# Exploring nanobody substitutions against a DUF1460 protein

The target is a DUF1460 domain-containing protein from Pseudomonadota.

Target sequence: MMMLIGAALLTFSGVAAADNGKNLDFYNIEEQQLVDMFAQHQGGTPGQSIKDFSRLFLENPYIANRLVGSSDTQEKLVVDFGELDCFTYLDYVESLRHSTSVHNFIENVMYTRYVNGEVNYLTRKHFFSDWVHGGNKVSDVTHLVGNYVVTAPKILNQKEDGGHYIPGLGVKSRDISYIPGDRVDEDTLSLLEDGDYIGIYTNIAGLDVTHTGIFIRGENGPVLRNASSVSTNMKVVDSPFLEYVKSKPGILVYRATDDNG

Starting nanobody, numbered sequentially: EVQLVESGGGVVQPGGSLRLSCAASGFTVSDHFLYWYRQAAGIERELIASINGFGDIYYVDSVKGRFTISRDNSENTMYLQMNSLRAEDTGLYYCATWTYSYKIVTTVWGQGTLVTVSS

This is the structural model for those sequences.
């Protein structure tokens, strides 16, 4: 199970593709299609927007380690709809829901992925909880949807042996609240909303989550929409929600707020 | 072609004020994410203020309350009003933006304008 949160775990390819300057690729989605969807979602709720934009990526390929930047490589903005990991998928969906044009979509990716929109390796939101602490338009609603919530103190970026996942970042002490996977019941499902961002809690020292996805009420019941690195998937899929999460250590739930709020 | 030209740098006494300008061409300042950076001698370039296309503004803590970023769409110019200047504000000040074309998103820098705060 490979997670792209904390890039130090899977940086075995330090070889960047030949840099011909390309860092924007909408893959199988036309720019005009995006413009039309931006217009269609004026005045909609955040959750409906997230649901609709997230659907664009169904079946798109999962590819790890596509962001450019490290402790010794200058960060570059990457927008690539054809090479997604579990976290960049959420970056794009969250950015699309704020957007009214392709121009401001690119700007919104900078804000979603980087603290204060500064494209830099150390301002990159390396941890899912950076979304709440780094100013994204989301709220931690884990306590609102869970009947039983555990709060775990974490020293993010600090490995069990004392080393760091992200050199130069330091550590981030945070209290991470989660609902244990076996405590996600029908009451919790009734309180989850379309577009809720889901983090899969981990006991791994120095990490908050190992996977992310989006809660969607599908035609055949609730699903986790996620860019899946499972070998039979390797793409954006819908996973049956309860079946997926009940065996996991727990879930974090971040809910999108209105653009003003 | 997107270009940025800074002006307004100079020598001021501690506690003084200075207004930097960043004249833009090739795009409209109201539509772009705009940045001010500074670089002191021997130090890496530091983001100090930014304004996005929606008007959201960021300041680094060391300048918050003393500096004000703004833009004037009629002049297609961004400004940095610097008040209560200190010796540590000495440095080369850059404005920057980003552009995209033909699947390339890149940062465009101005040439920089020097600010010296000396007693």

All structures and binding effects here are computed predictions rather than laboratory measurements.

## Phe33 to Trp, Trp98 to Leu

The binder's Phe33 touches target Glu107, Tyr111 and Gly117, while its Trp98 covers the target helix at His103, Ile106, Glu107 and Met110. What if their bulk is redistributed?

Prediction: Modelled affinity rises, making this the running best. In a shifted pose, Trp33 adds target Asn116 and a backbone hydrogen bond to Glu107, while Leu98 meets target Val15, Ala18 and Met110. Neither substitution can claim sole credit.

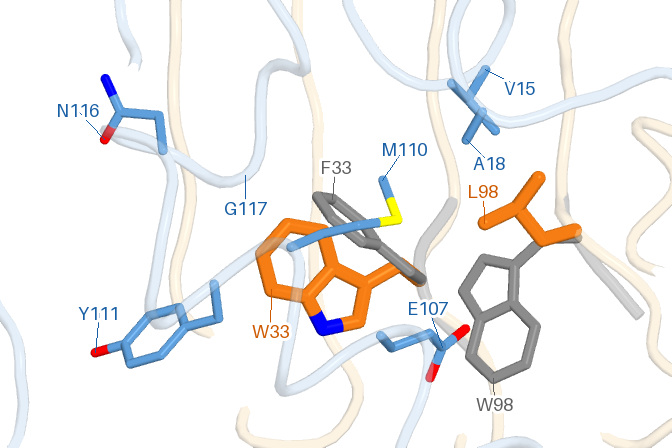
Phe33 to Trp and Trp98 to Leu near target Glu107 and Met110, with old side chains gray, new ones orange and target residues blue. Only one of the repeated predictions is pictured each time, with dashes for its possible hydrogen bonds; the discussion ignores those that don't recur across predictions.

## Leu98 to Tyr, Tyr100 to Leu, Ile104 to Tyr

These CDR3 residues touch target Met110, Glu31 and Gly21, respectively. How does rearranging the loop's rings fare?

Prediction: Expected affinity falls sharply, and no reliable pose emerges to explain why.

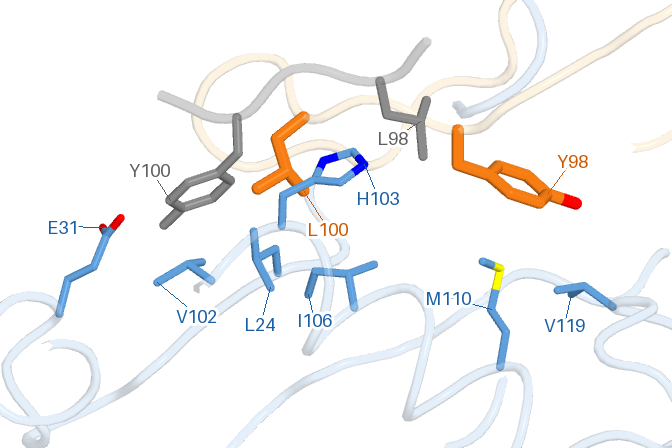
Tyr100 to Leu and Leu98 to Tyr near target Leu24 and Met110.

## Tyr35 to Asn, Tyr58 to Phe, Lys103 to Asp

Tyr35 meets target Val15, Tyr58 meets target Asn116, and Lys103 grazes target Glu31. What does replacing them do?

Prediction: A much weaker binder is expected, its placement uncertain. Asp103 might repel target Glu31.

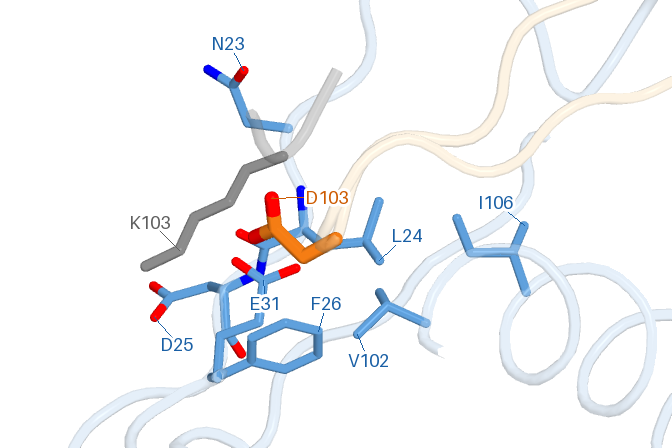
Lys103 to Asp near target Leu24 and Glu31.

## Tyr35 to Thr, Leu98 to Ile, Val105 to Pro

Tyr35 and Leu98 share target Val15, while Val105 touches target Leu24 and Ile106. Do different shapes suit these spots?

Prediction: Computed affinity drops steeply, without a settled pose. Proline may distort the binder's loop.

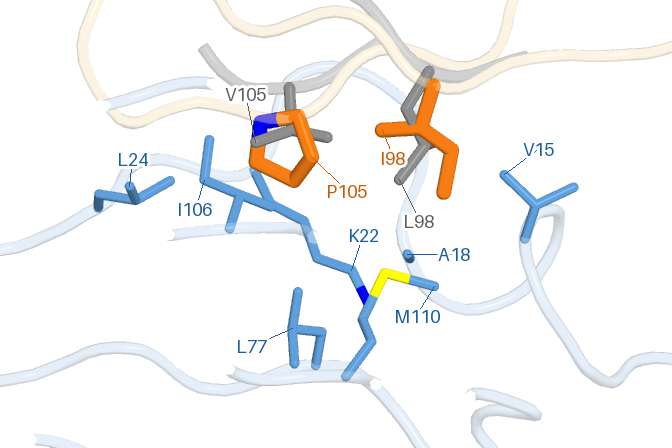
Val105 to Pro and Leu98 to Ile near target Leu24 and Met110.

## Trp33 to Leu, Leu98 to Trp, Lys103 to Gly

Trp33 contacts target Tyr111, Leu98 contacts target Met110, and Lys103 brushes target Leu24. What happens when tryptophan returns to 98 and the others shrink?

Prediction: A stronger binder is expected, and all three substitutions carry forward. The pose shifts, with Trp98 covering the target helix and hydrogen-bonding to its Glu107. Gly103 bonds to the backbone of target Asn23 and Leu24, perhaps aided by glycine's flexibility.

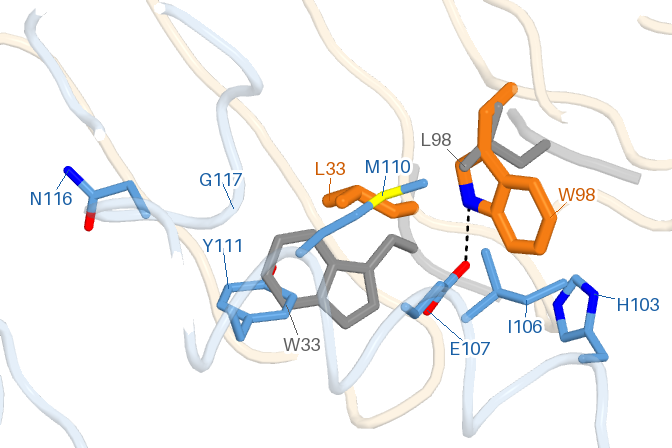
Leu98 to Trp and Trp33 to Leu near target Glu107 and Tyr111.

## Leu33 to His

Leu33 rests against target Glu107 and Tyr111. How does a polar ring compare?

Prediction: Histidine is predicted to be very harmful. It gains a hydrogen bond to target Tyr111 but loses the backbone bond to Glu107. Burying its polar atoms may cost more than the new bond repays.

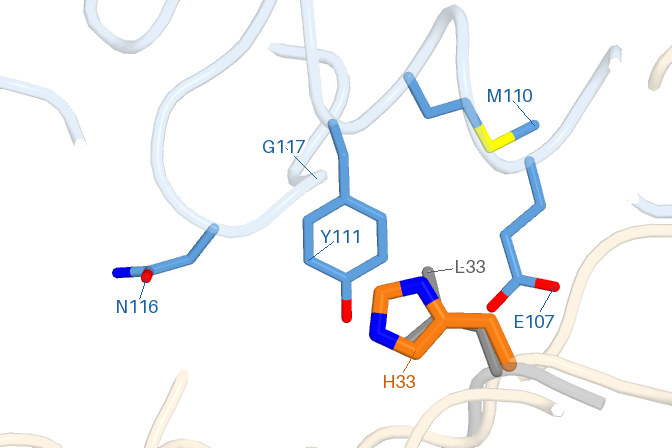
Leu33 to His near target Glu107 and Tyr111.

## Tyr35 to Asp, Phe54 to Asn, Tyr58 to Gly

Tyr35 bonds to target Gly117's backbone, Phe54 has no lasting partner, and Tyr58 touches target Asn116. What if all three rings go?

Prediction: Modelled affinity plunges, leaving no dependable pose. Losing the tyrosines' contacts is a plausible cause.

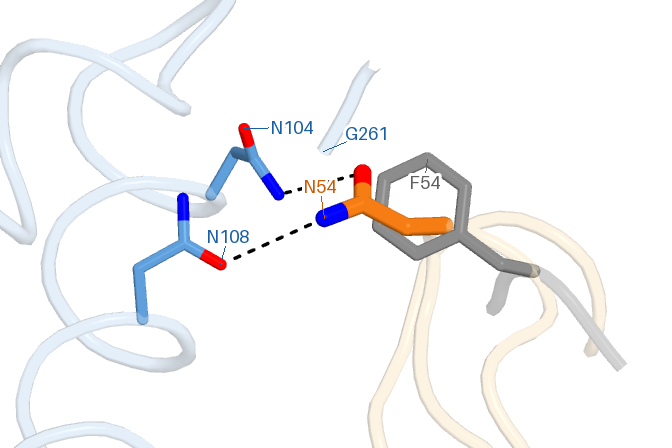
Phe54 to Asn near target Asn104 and Asn108.

## Thr106 to Glu

The binder's Thr106 makes no consistent target contact. Does a negative charge here matter?

Prediction: Glu106 is predicted to be helpful and joins the running best. It also lacks a steady partner, so contacts do not explain the gain.

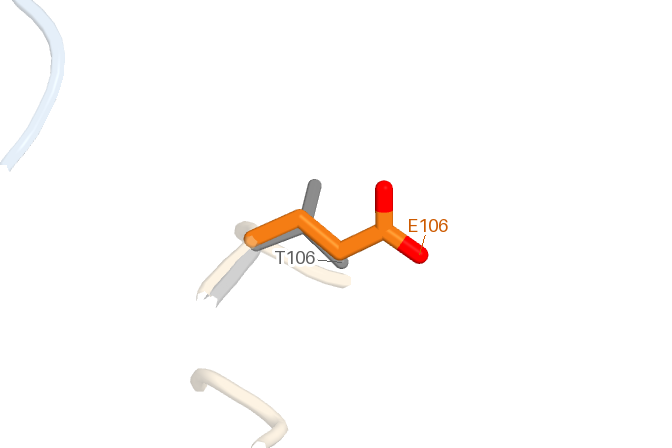
Thr106 to Glu, with no target residue close enough to draw.

## Tyr35 to His, Trp98 to Glu

Tyr35 bonds to target Gly117, and Trp98 lies along the target helix. How do smaller, more polar residues fare?

Prediction: Expected affinity falls steeply, and the pose is unresolved. Glu98 probably sacrifices hydrophobic packing while bringing like charge toward target Glu107.

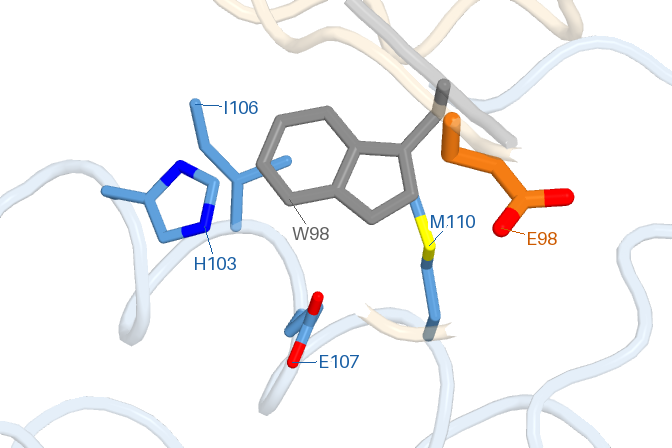
Trp98 to Glu near target Ile106 and Glu107.

## Phe54 to Asp, Tyr100 to Leu, Tyr102 to Ser

Phe54 skims target Asn108 and Tyr102 skims target Lys22. Tyr100 touches target Leu24 and Ile106 and bonds to Glu31. What does trimming these rings do?

Prediction: Computed affinity rises, giving a new running best. Leu100 keeps target Leu24, while Asp54 and Ser102 make only glancing contacts. Polar residues may suit those edges, but the contacts do not explain the gain.

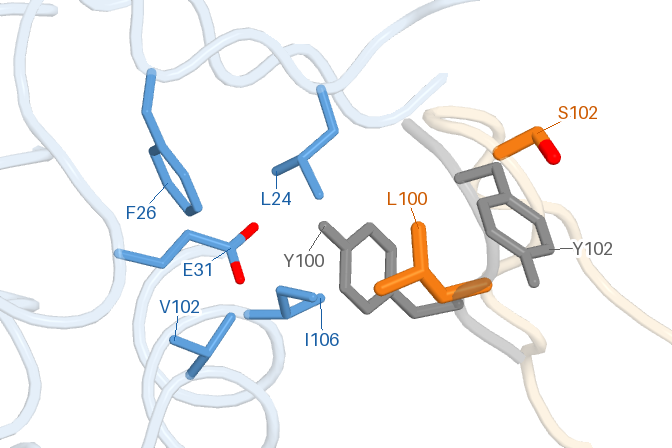
Tyr100 to Leu and Tyr102 to Ser near target Leu24 and Glu31.

## Leu33 to Phe, Gly53 to Ser, Gly103 to Lys

Leu33 touches target Glu107, which Gly53 grazes, and Gly103 pairs with target Asn23 and Leu24. What do larger side chains bring?

Prediction: A far weaker binder is expected. Phe33 adds target Met110, Ser53 bonds to target Glu107, and Lys103 forms a salt bridge with target Asp80. The lost backbone pairing with target Asn23 and Leu24 may contribute to the fall.

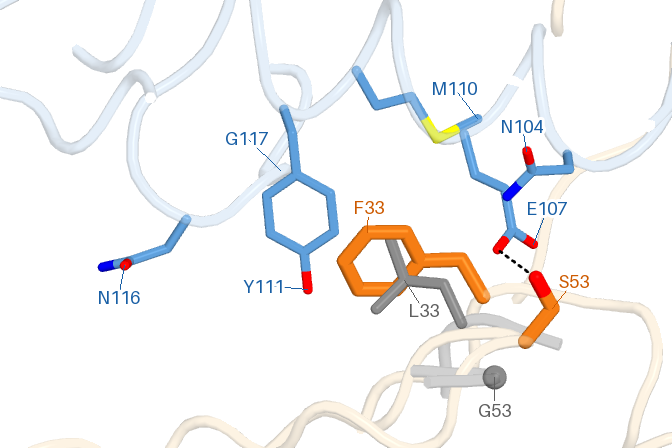
Leu33 to Phe and Gly53 to Ser near target Glu107 and Tyr111.

## Leu33 to Phe

Leu33 sits against target Glu107 and Tyr111. What does phenylalanine do alone?

Prediction: It is predicted to be very harmful, despite keeping those contacts and adding target Met110 and Gly117. The contacts leave this unexplained, but Phe33 could account for the previous variant's fall too.

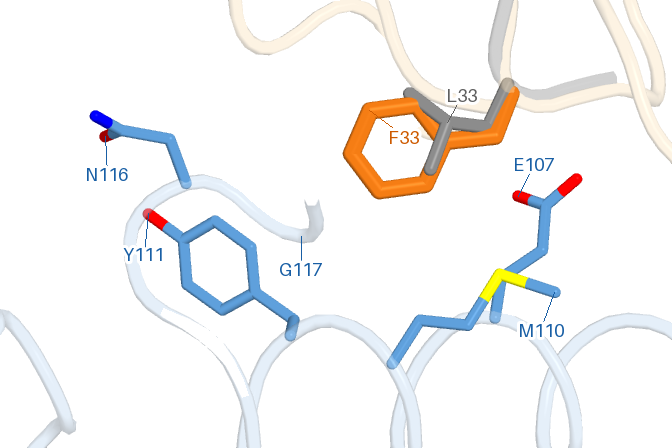
Leu33 to Phe near target Met110 and Tyr111.

## Trp98 to His, Ile104 to Asp, Val105 to Gln

Trp98 covers the target helix, Ile104 meets target Gly21 and Lys22, and Val105 meets target Leu77. Does a more polar CDR3 suit this surface?

Prediction: Modelled affinity falls heavily, with no clear docking arrangement. Polar groups probably match the target's hydrophobic side chains poorly.

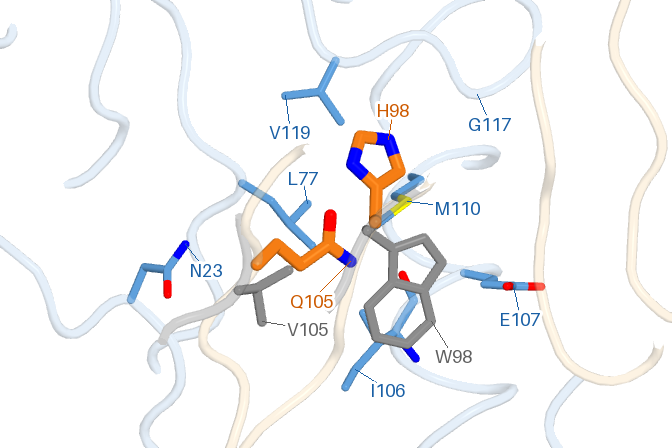
Trp98 to His and Val105 to Gln near target Leu77 and Met110.

## Tyr35 to Trp, Asn52 to Asp, Val105 to Phe

These residues hydrogen-bond to target Gly117, Tyr111 and Asn23, respectively. What follows from adding bulk and charge?

Prediction: This variant is expected to bind much more weakly. Asp52 and Phe105 keep their bonds, and Phe105 reaches target Met110, but Trp35 loses its bond. That loss, or crowding, may be responsible.

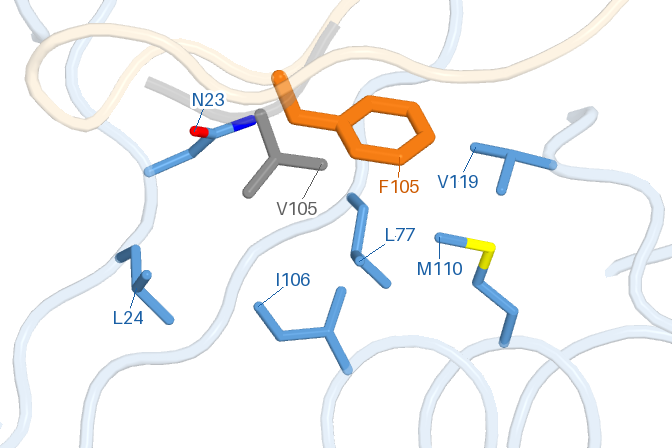
Val105 to Phe near target Leu77 and Met110.

## Trp98 to Met

Trp98 spans target His103, Ile106, Glu107 and Met110. How does a flexible hydrophobic chain compare?

Prediction: Computed affinity drops sharply. The pose changes, and Met98 only brushes target Ile106 and Met110. Tryptophan's broad ring and hydrogen bond to target Glu107 appear to offer more than hydrophobicity alone.

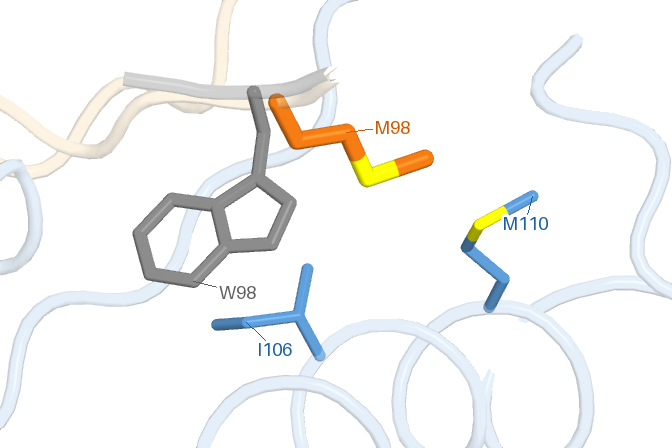
Trp98 to Met near target Ile106 and Met110.

## Leu100 to Phe, Gly103 to Glu, Val105 to Lys

Leu100 and Gly103 meet target Leu24, while Val105 touches target Leu77. How do a ring and two charges fare?

Prediction: The combination is predicted to be very harmful and yields no trustworthy pose. Charges may fit badly beside the target's leucines.

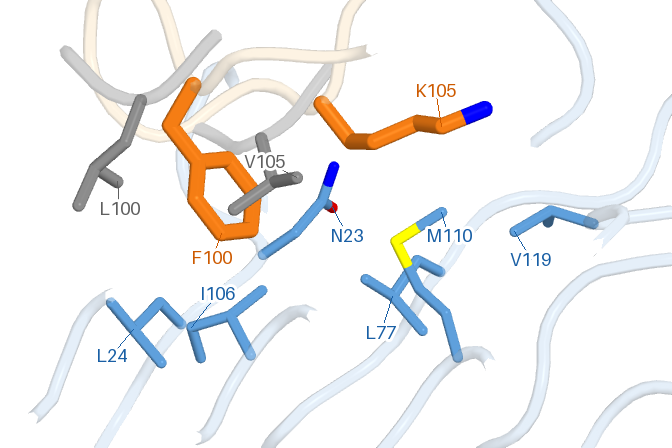
Val105 to Lys and Leu100 to Phe near target Leu24 and Leu77.

## Leu33 to Trp, Gly53 to Ser, Ser102 to Lys

Leu33 contacts target Glu107 and Tyr111, while Gly53 and Ser102 graze target Glu107 and Lys22, respectively. What if all three grow?

Prediction: Expected affinity is about unchanged, so the running best stands. Trp33 adds target Met110, Asn116 and Gly117, and Ser53 bonds to target Glu107. The binder's Asn52 loses target Tyr111, perhaps offsetting those gains.

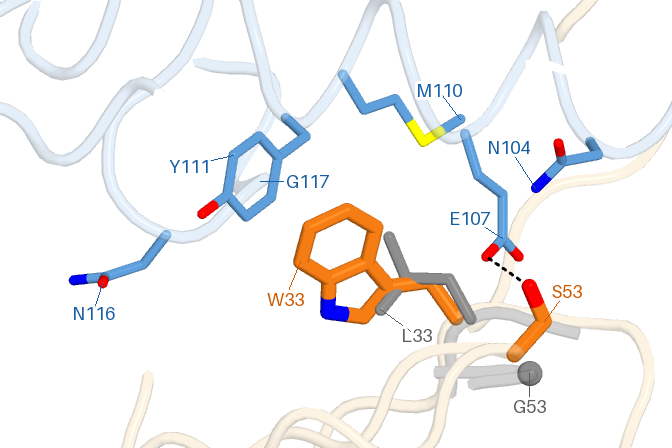
Leu33 to Trp and Gly53 to Ser near target Glu107 and Tyr111.

## What this target wants

The overall best design: EVQLVESGGGVVQPGGSLRLSCAASGFTVSDHLLYWYRQAAGIERELIASINGDGDIYYVDSVKGRFTISRDNSENTMYLQMNSLRAEDTGLYYCATWTLSSGIVETVWGQGTLVTVSS

It carries Phe33 to Leu, Phe54 to Asp, Tyr100 to Leu, Tyr102 to Ser, Lys103 to Gly and Thr106 to Glu. Its predicted affinity is far above the start's, with a confidently modelled interface.

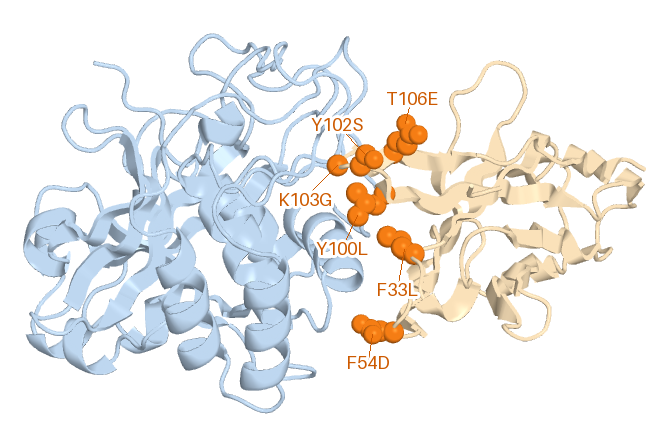
The final complex, with the target pale blue, the binder pale orange and substituted side chains as orange spheres.

The predictions favor Trp98 across the target helix from His103 to Met110, and Leu33 against target Glu107 and Tyr111. Single substitutions support both choices. With less direct evidence, they favor Gly103 pairing with the backbone of target Asn23 and Leu24, aliphatic residues at binder positions 100, 104 and 105, and hydrogen bonds from Tyr35 and Asn52 to target Gly117 and Tyr111. At the binder's edges, Asp54 and Ser102 are accommodated, and Glu106 is predicted to help.

They disfavor histidine or phenylalanine at binder position 33, methionine at 98, and combinations that put charges into CDR3's hydrophobic contacts. Extra contacts alone do not ensure higher predicted affinity.